Minibinder edits around an arginine-bearing helix of a phage protein

An arginine dominated the chosen site on this phage protein: it stood on a target helix beside a phenylalanine, offering a positive charge next to a greasy ring. The binder was an 80-residue minibinder that laid several helices over this surface.

Target sequence: MVNFYTAKKKINGKEYTAQFNGISAALKAVDDSYIEGTNNTSVEKLSKYLFEHVIVDPKGLTPDDFDSMDEFNEVITFAREVMQGNFREKKEQKSNTKASKE
Starting binder sequence: PSLVDRFVEEYADYLSDDELARFRRVLEEIEASPGNFSRILRRAFGAGLFPDEEHAEYAFKGLFEFHDALQEARRLRAAQ

Modelled complex:
């Protein structure tokens, strides 16, 4: 059973839902994003994976669906963060709560 | 401070001393061969470098964030 979660974020007035598909899926996405013959990942290849498999609503996004490059980049950043999981963020949230004294 | 040093310091509260040393080693492997990121991670987790499940999740996030930061730095240098 895949340990997944979903997250929602509103970007430029539009709401996006993304899901964490597990560690193996995240690693495969990186493997598939390399420019052939290089050690460099392709933003185009990674964004295609993110739109097809990480962003679950709205479905079928392409770069042409965005009002600006800034909006595109914000959505991709959000999807990438969800693809990687929120493990450290939960730890930091607990730590900040304990450190807060009023 | 190097990118490796920054990530080791950032994760010092998430990992034991032994785990942090192993985490540093894996970061150095990724930096030396960024195209092998997935293979490096699969090897590291398959070898049980982070046997505690919660700590393994922290390590995974950190290693992935490091690779993202390394790739962003490489793209910025290429754009100069």
């Amino acid at each position: 059973m895949v340990n997944f979660y979903t997250a929602k974020k509103k970007i430029n007035g539009k709401e996006y839902t993304a899901q964490f598909n597990g560690i193996s899926a995240a690693l495969k996405a990186v493997d598939d994003s390399y420019i052939e013959g290089t050690n460099n990942t392709s933003v185009e290849k990674l964004s295609k994976y993110l739109f097809e498999h990480v962003i679950v609503d709205p479905k079928g996004l392409t770069p042409d669906d965005f009002d600006s490059m800034d909006e595109f980049n914000e959505v991709i950043t959000f999807a990438r963060e969800v693809m990687q999981g929120n493990f450290r963020e939960k730890k930091e949230q607990k730590s900040n709560t304990k450190a807060s004294k009023e | 401070p190097s990118l490796v040093d920054r990530f080791v310091e950032e994760y010092a509260d998430y990992l034991s001393d032994d785990e942090l040393a192993r985490f540093r080693r894996v970061l150095e492997e990724i930096e030396a061969s960024p195209g092998n990121f997935s293979r490096i991670l699969r090897r590291a987790f398959g070898a049980g470098l982070f046997p505690d499940e919660e700590h393994a999740e922290y390590a995974f996030k950190g290693l992935f964030e490091f690779h993202d930061a390394l790739q962003e730095a490489r793209r910025l240098r290429a754009a100069q």

The arginine was target R88 and its neighbour F87. In the starting design, binder E10 and E65 formed salt bridges with R88, while F37, F60 and F64 covered a hydrophobic patch that included target I23, L27 and V30. Q71 and R74 reached the target loop at N39 to T41. Structures and effects alike were computed, not measured: each reported effect rests on how a structure prediction model judged the interface. Each mutant was built on the incumbent, the best design so far, and its edits were carried forward only if it came out ahead.

The first mutant was D13S+R42A. D13, in a loop, only grazed target K91, and R42, on helix 3, lay against target L27. The mutant was predicted to bind far more weakly. The model could not place it reliably, so its contacts explain nothing, though alanine is much smaller than arginine and probably covered less of L27.

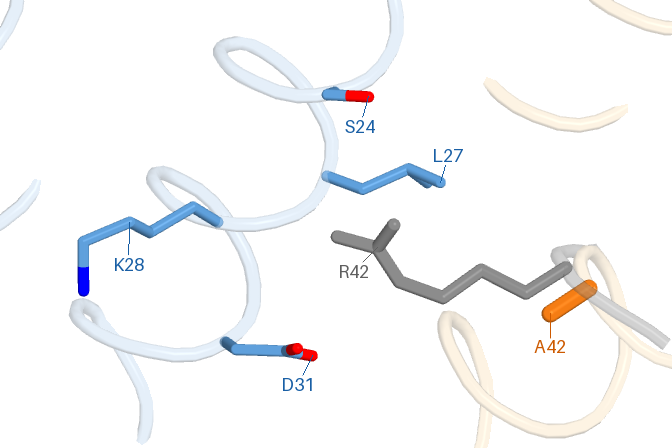
Close-up of R42A near target S24, L27, K28 and D31, with the old side chain gray, the new one orange and the target blue. These views use one predicted model apiece and draw its polar contacts as dashes; the text counts only contacts that most of the models share.

The next mutant, L27A+K61E+L63F+Q71L, changed one residue on helix 2 and three on helix 4. L27 and L63 had no steady target contact. K61 hydrogen-bonded to Q84 and to the backbone of E81 and G85, and Q71 to T41 and the backbone of N39 and T41. Predicted binding was greatly reduced, again without a dependable pose. Leucine at 71 could not have kept the side-chain hydrogen bonds, a possible reason among four edits.

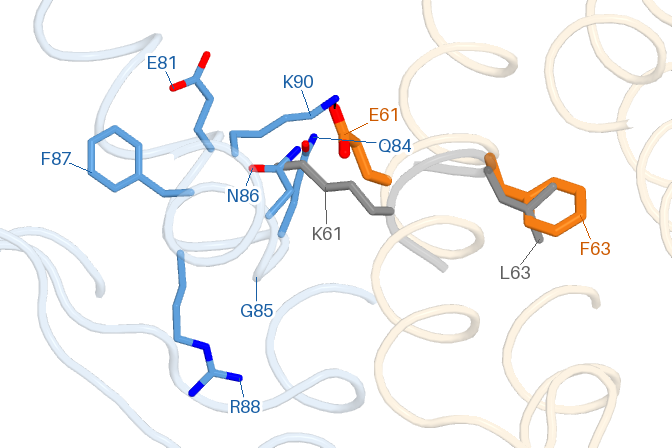
Close-up of K61E and L63F near target E81, Q84, N86, F87 and R88.

G35R+K61E paired a loop edit with the helix 4 edit just described. G35 had merely brushed target Y34 and N39. This mutant came out ahead in the prediction and became the incumbent. R35 lay against Y34 and hydrogen-bonded to the backbone of T38, while E61 touched N86, F87 and R88 and hydrogen-bonded to the backbone of the last two. A negative side chain probably suited the surroundings of R88, but the two edits were not separated.

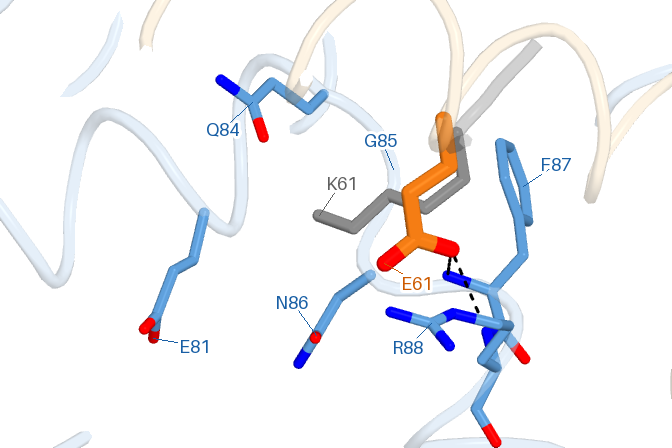
Close-up of K61E near target E81, Q84, N86, F87 and R88.

L27A+L41V+E57G followed. L27 still touched nothing on the target, L41 on helix 3 met target L27, and E57 on helix 4 lay on V2 and F87. The mutant was predicted to bind more tightly, and all three edits were carried forward. V41 kept its contact and G57 only skimmed F87, while the unedited R42 gained hydrogen bonds to the side chain and backbone of target S24. Those added polar contacts may have helped; no single edit can be credited.

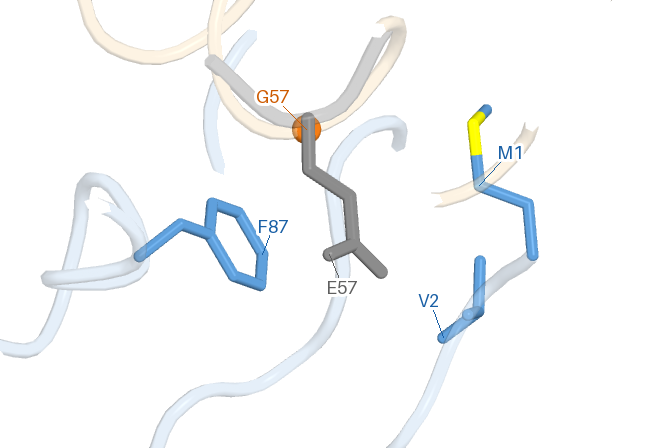
Close-up of E57G near target M1, V2 and F87.

A56T+F64W+Q71V+R74Q was confined to helix 4. A56 had no target contact; F64 lay on A26, V30, M83 and Q84; Q71 hydrogen-bonded to Y34, T41 and the backbone of N39 and T41; R74 bonded to N40 and the backbone of N39. The edits were predicted to be very harmful together. W64 kept its neighbours and T56 reached V2, but V71 only touched N39 and N40, and Q74 bonded to N39 alone. Valine's nonpolar side chain cannot hydrogen-bond, a likely part of the loss.

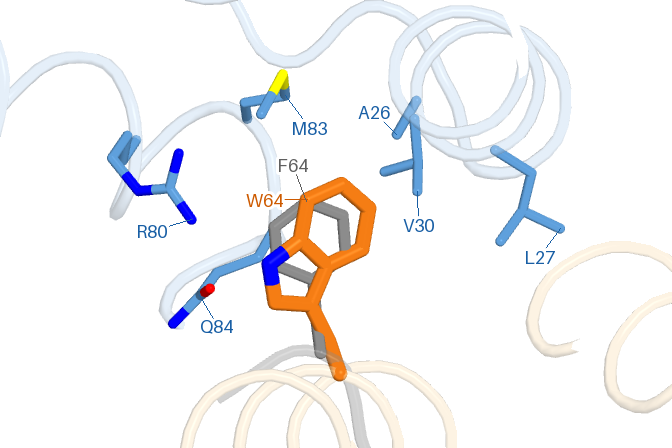
Close-up of F64W near target A26, L27, V30, M83 and Q84.

In N36A+G46A+E65K+R77A, three edits fell at positions without steady target contact: N36 in a loop, G46 on helix 3 and R77 on helix 4. The fourth replaced E65, which had a salt bridge with R88 and a hydrogen bond to Q84. By the model, this mutant was more likely to bind, and it became the incumbent. K65 kept the bond to Q84 and formed a salt bridge with E81, whose negative charge plausibly suited lysine. E10 also gained a backbone hydrogen bond to R88. The other three edits may have contributed unseen.

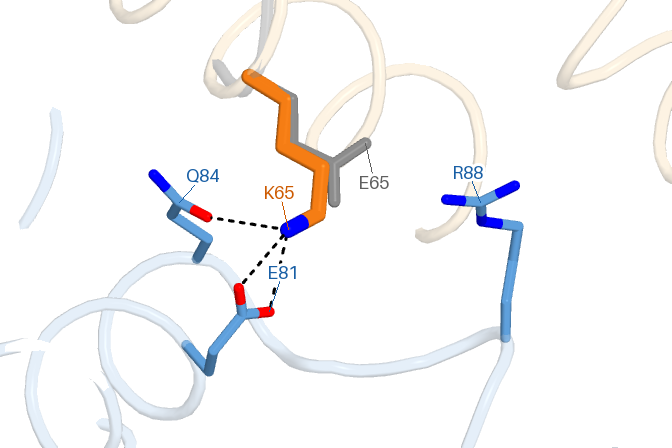
Close-up of E65K near target E81, Q84 and R88.

E10L+E53N+Y58L+F60L altered helix 1 once and helix 4 three times. E10 held R88 by a salt bridge; E53 touched M1 and V2 and hydrogen-bonded to their backbone; Y58 covered F87, R88 and K91; F60 met I23, L27 and Q84. The mutant came out behind in the prediction. L10 hardly met R88, N53 lost its contacts, L58 kept only R88 and L60 only I23. An uncharged leucine at 10 could not pair with R88, one probable cause.

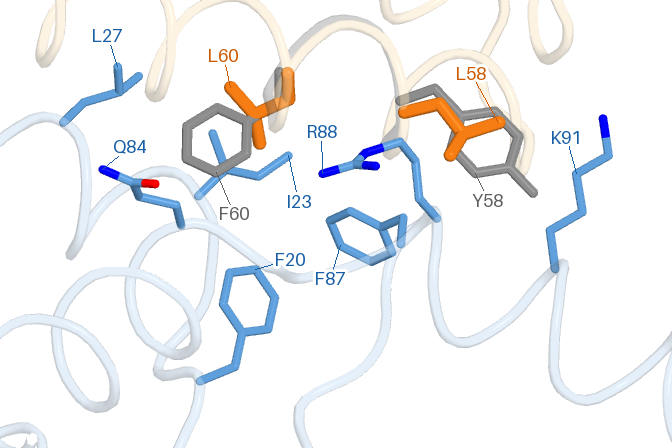
Close-up of Y58L and F60L near target I23, L27, F87, R88 and K91.

Y14R+F45M+E54D touched a loop, helix 3 and helix 4. Y14 lay on R88 and hydrogen-bonded to E92, F45 covered I23, and E54 formed a salt bridge with K91. The model rated this mutant much less likely to bind. M45 still met I23, but R14 and D54 had no steady contact, and E10 let go of R88. Placing a second positive charge near R88 probably caused repulsion.

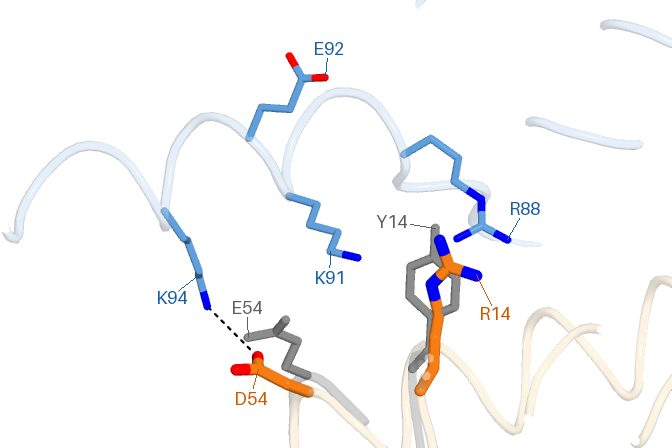
Close-up of Y14R and E54D near target R88, K91, E92 and K94.

G57V+R75F was a smaller change on helix 4. G57 only skimmed V2 and F87, and R75 lay against target V43. Predicted binding was much reduced. The binder shifted on the target: V57 met V2 and R88, F75 met nothing steadily, and E10 lost R88. Valine's extra bulk may have pushed the helix away, though R75F could share the blame.

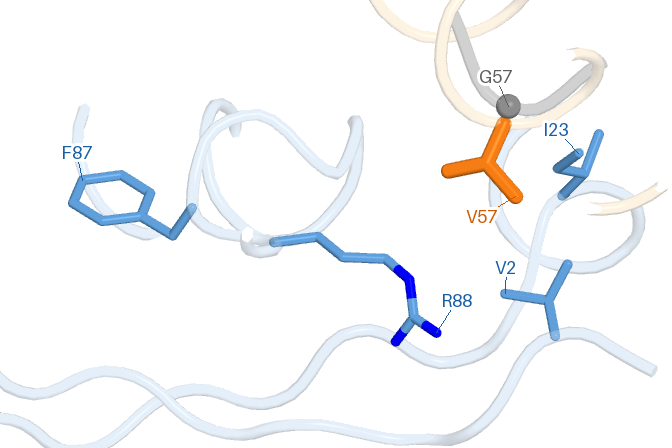
Close-up of G57V near target V2, I23, F87 and R88.

R42Y+E53R+E54D+R75E edited four positions whose incumbent residues met S24 and L27, M1 and V2, K91, and V43 respectively. The combination was predicted to be strongly harmful. Y42 hardly reached L27, R53 kept only M1, and D54 and E75 had no steady contact. Aspartate carries glutamate's charge on a shorter side chain, so it may have fallen short of K91.

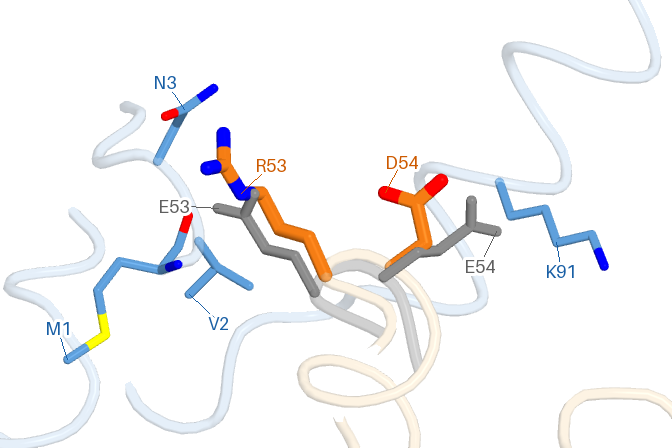
Close-up of E53R and E54D near target M1, V2, N3 and K91.

F45Y+F60W+R75V again involved the contacts to I23, to I23, L27 and Q84, and to V43. This mutant fell far behind in the prediction. Y45 and V75 lost their contacts, and W60 kept only I23, although the neighbouring F64 picked up I23 and L27. Tryptophan is larger than phenylalanine and perhaps fitted less well at 60.

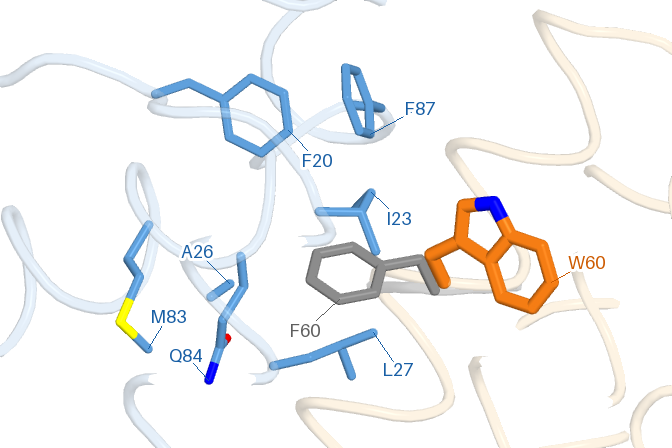
Close-up of F60W near target I23, L27, M83, Q84 and F87.

R42I+Y58I+E61Y replaced R42, with its hydrogen bonds to S24; Y58, lying over F87, R88 and K91; and E61, which now had a salt bridge with R88. It was predicted to bind far more weakly. The pose shifted, I42 kept only L27, I58 touched nothing steadily, Y61 moved to Q84, and E10 lost R88. Removing the negative charge at 61 probably weakened the hold on R88.

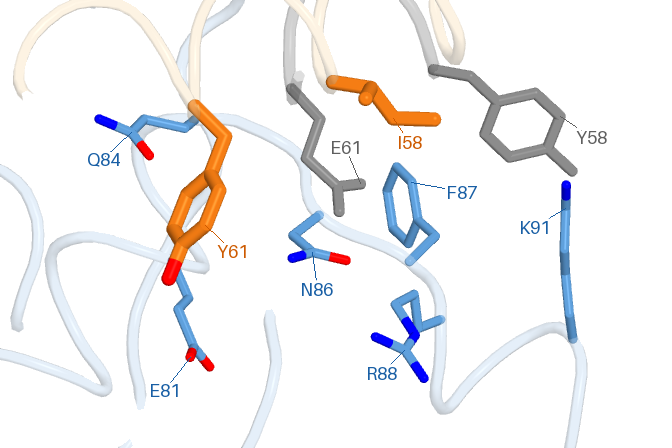
Close-up of Y58I and E61Y near target Q84, N86, F87, R88 and K91.

R35L+Y58E+D68Q touched the loop and helix 4. R35 lay on Y34 and hydrogen-bonded to the backbone of I35 and T38; Y58 was as before; D68 had a salt bridge with R80 and a hydrogen bond to Q84. Predicted binding dropped sharply, and no trustworthy pose emerged to show new contacts. Neutral glutamine could not have preserved the charge pairing with R80, a partial reason at most.

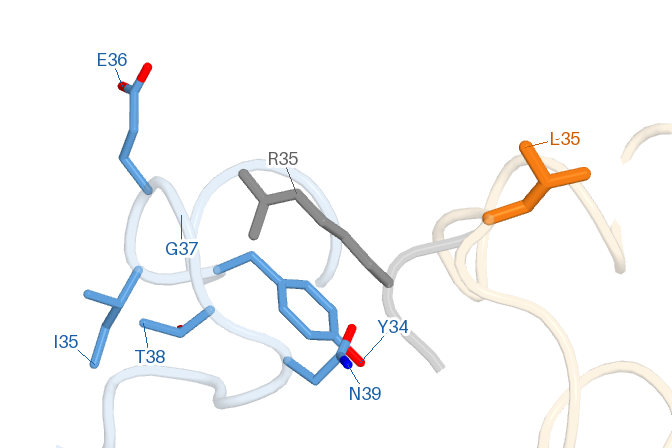
Close-up of R35L, laid onto the earlier design's pose, near target Y34, I35, T38 and N39.

R35Y+S38N+R42V returned to the loop and helix 3, where S38 met L27 and D31. By the model, the mutant was much less likely to bind, and it too could not be placed reliably. Valine at 42 would have lost the side-chain hydrogen bonds to S24, which may have mattered, but the three edits remain entangled.

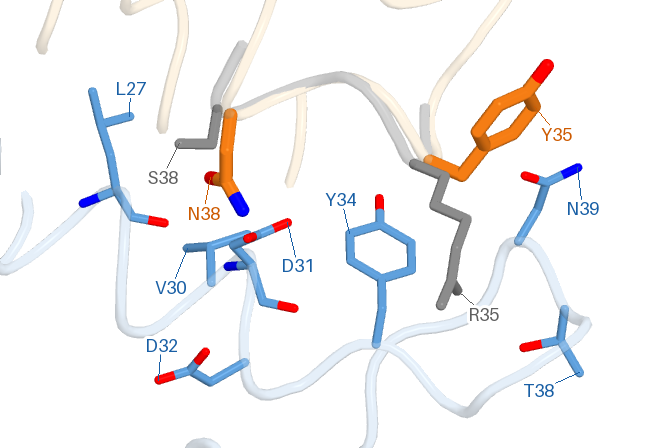
Close-up of R35Y and S38N, laid onto the earlier design's pose, near target L27, D31, Y34 and T38.

E53F+E54Y put two aromatic residues in place of adjacent acids, one bonded to the backbone of M1 and V2, the other paired with K91. The pair was predicted to be severely harmful, with no dependable pose. Neither new residue carries the negative charge that had suited K91, a likely contribution.

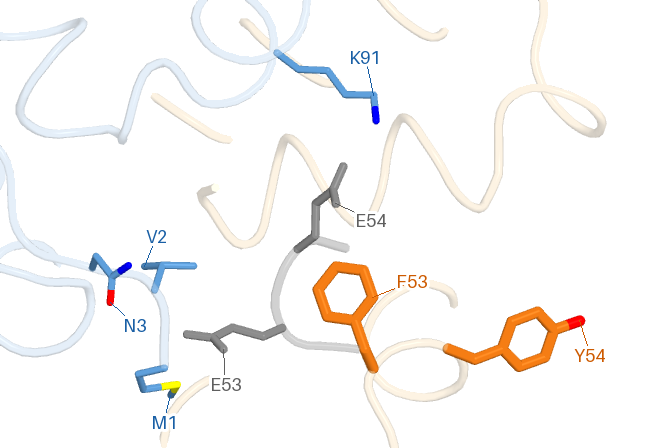
Close-up of E53F and E54Y, laid onto the earlier design's pose, near target M1, V2, N3 and K91.

F37Y+Y58A+D68Q changed F37, which covered L27 and V30, together with Y58 and D68. Predicted binding was heavily reduced. Y37 held its contacts and Q68 still touched R80 without the salt bridge, but A58 only grazed F87. Alanine is probably too small to replace tyrosine's cover over R88 and K91.

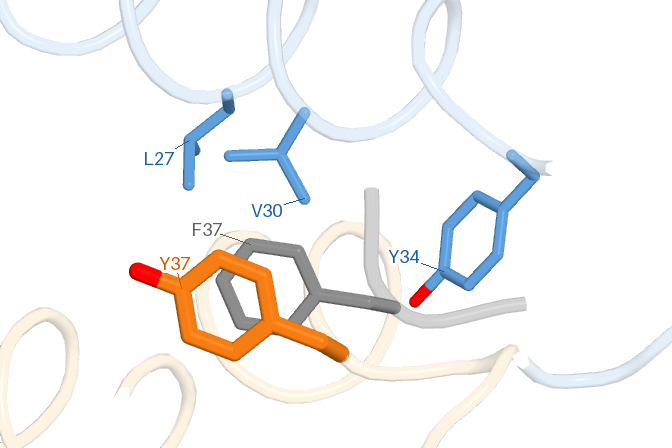
Close-up of F37Y near target L27, V30 and Y34.

F60N+H67F+D68Q+R74Q lay wholly on helix 4; H67 hydrogen-bonded to Y34 and rested against it, and the other three had the contacts already described. The mutant was predicted to bind more weakly, a plain loss rather than a collapse. N60 kept I23 and bonded to the backbone of Q84, F67 met V30 and Y34, Q68 touched R80, and Q74 scarcely reached N40. Small, polar asparagine probably suited the hydrophobic patch less well than phenylalanine.

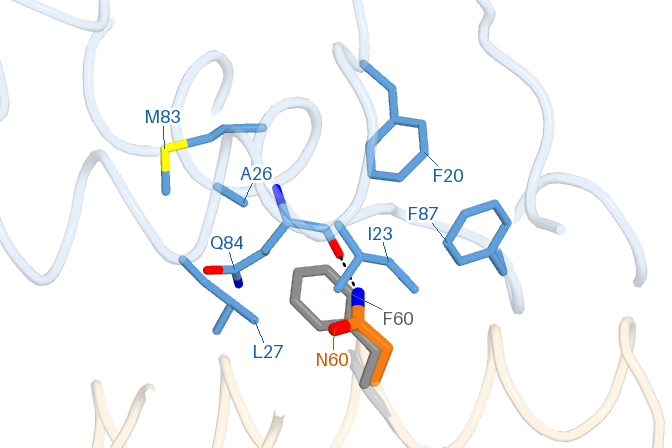
Close-up of F60N near target I23, L27, M83, Q84 and F87.

A27L+V41L+E61K+K65E restored the starting residue at four positions. A27 had no target contact, V41 met L27, E61 paired with R88, and K65 paired with E81. The reversal came out far behind in the prediction. The pose shifted, K61 kept only N86, E65 hardly touched it, and E10 lost R88. Exchanging the charges at 61 and 65 probably undid both favourable pairings.

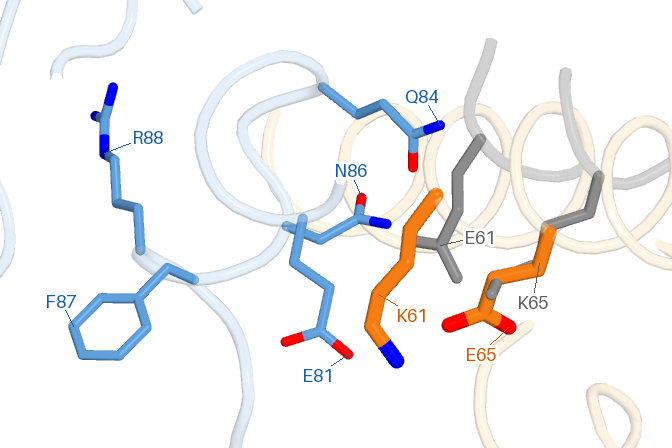
Close-up of E61K and K65E near target E81, Q84, N86, F87 and R88.

Y11W+H67Y edited helix 1, where Y11 lay on R88 and hydrogen-bonded to it, and helix 4, where H67 met Y34. The mutant was predicted to bind much more weakly. W11 kept R88 without the hydrogen bond, and Y67 still bonded to Y34 while touching V30 and T41. E61 now sat near E81 and K65 near R88, so like charges may have repelled each other.

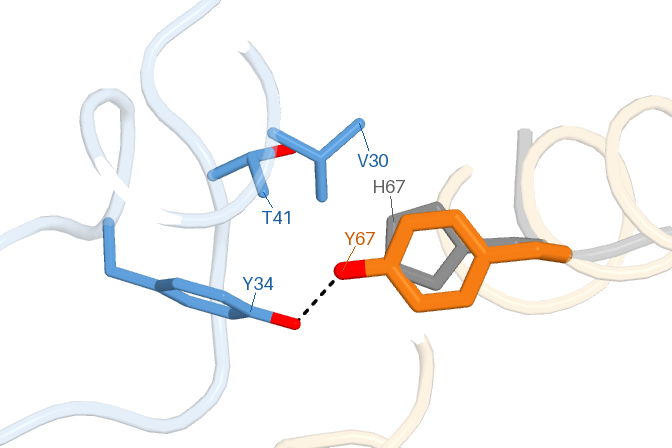
Close-up of H67Y near target V30, Y34 and T41.

The best design overall was therefore the mutant that introduced N36A+G46A+E65K+R77A, which also carried G35R, K61E, L27A, L41V and E57G. It was predicted to bind far more tightly than the starting design.

Final binder sequence: PSLVDRFVEEYADYLSDDELARFRRVAEEIEASPRAFSRIVRRAFAAGLFPDEEHAGYAFEGLFKFHDALQEARRLAAAQ

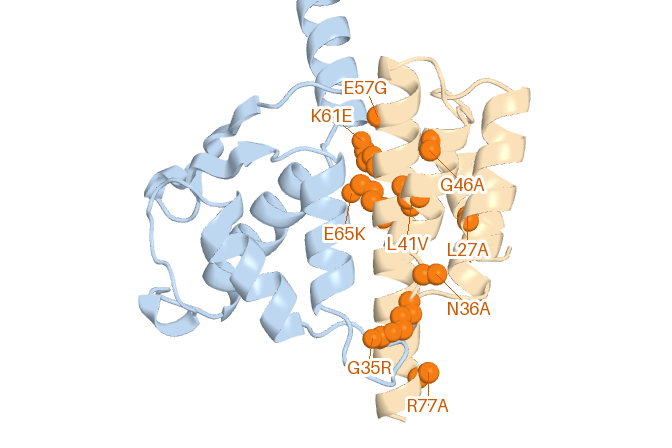
The whole final complex, with the target pale blue, the binder pale orange and the side chains that differ from the start shown as orange spheres.

Around target R88, the predictions favored acids at binder 10 and 61 and tyrosines at 11, 14 and 58. Lysine at 65 suited E81, and glutamate at 54 suited K91; the shorter aspartate fared badly in both mutants that carried it. Every replacement tried at 58 belonged to a losing mutant, whether small, aliphatic or acidic.

Over the hydrophobic patch, the predictions favored phenylalanine at 37, 45, 60 and 64, with valine at 41. At 60, smaller, larger and polar substitutes all appeared in losing mutants. R42, beside this patch, was best left as arginine, able to cover L27 and hydrogen-bond to S24. Toward the target's loops, the predictions favored arginine at 35 and 74, glutamine at 71, histidine at 67 and glutamate at 53, with aspartate at 68 facing R80.

What to avoid, on this evidence, is positive charge at 14 or 61, loss of the acids facing R88 and K91, and added bulk at 57. These lessons keep their doubt, because every mutant combined at least two edits and none isolated a single cause.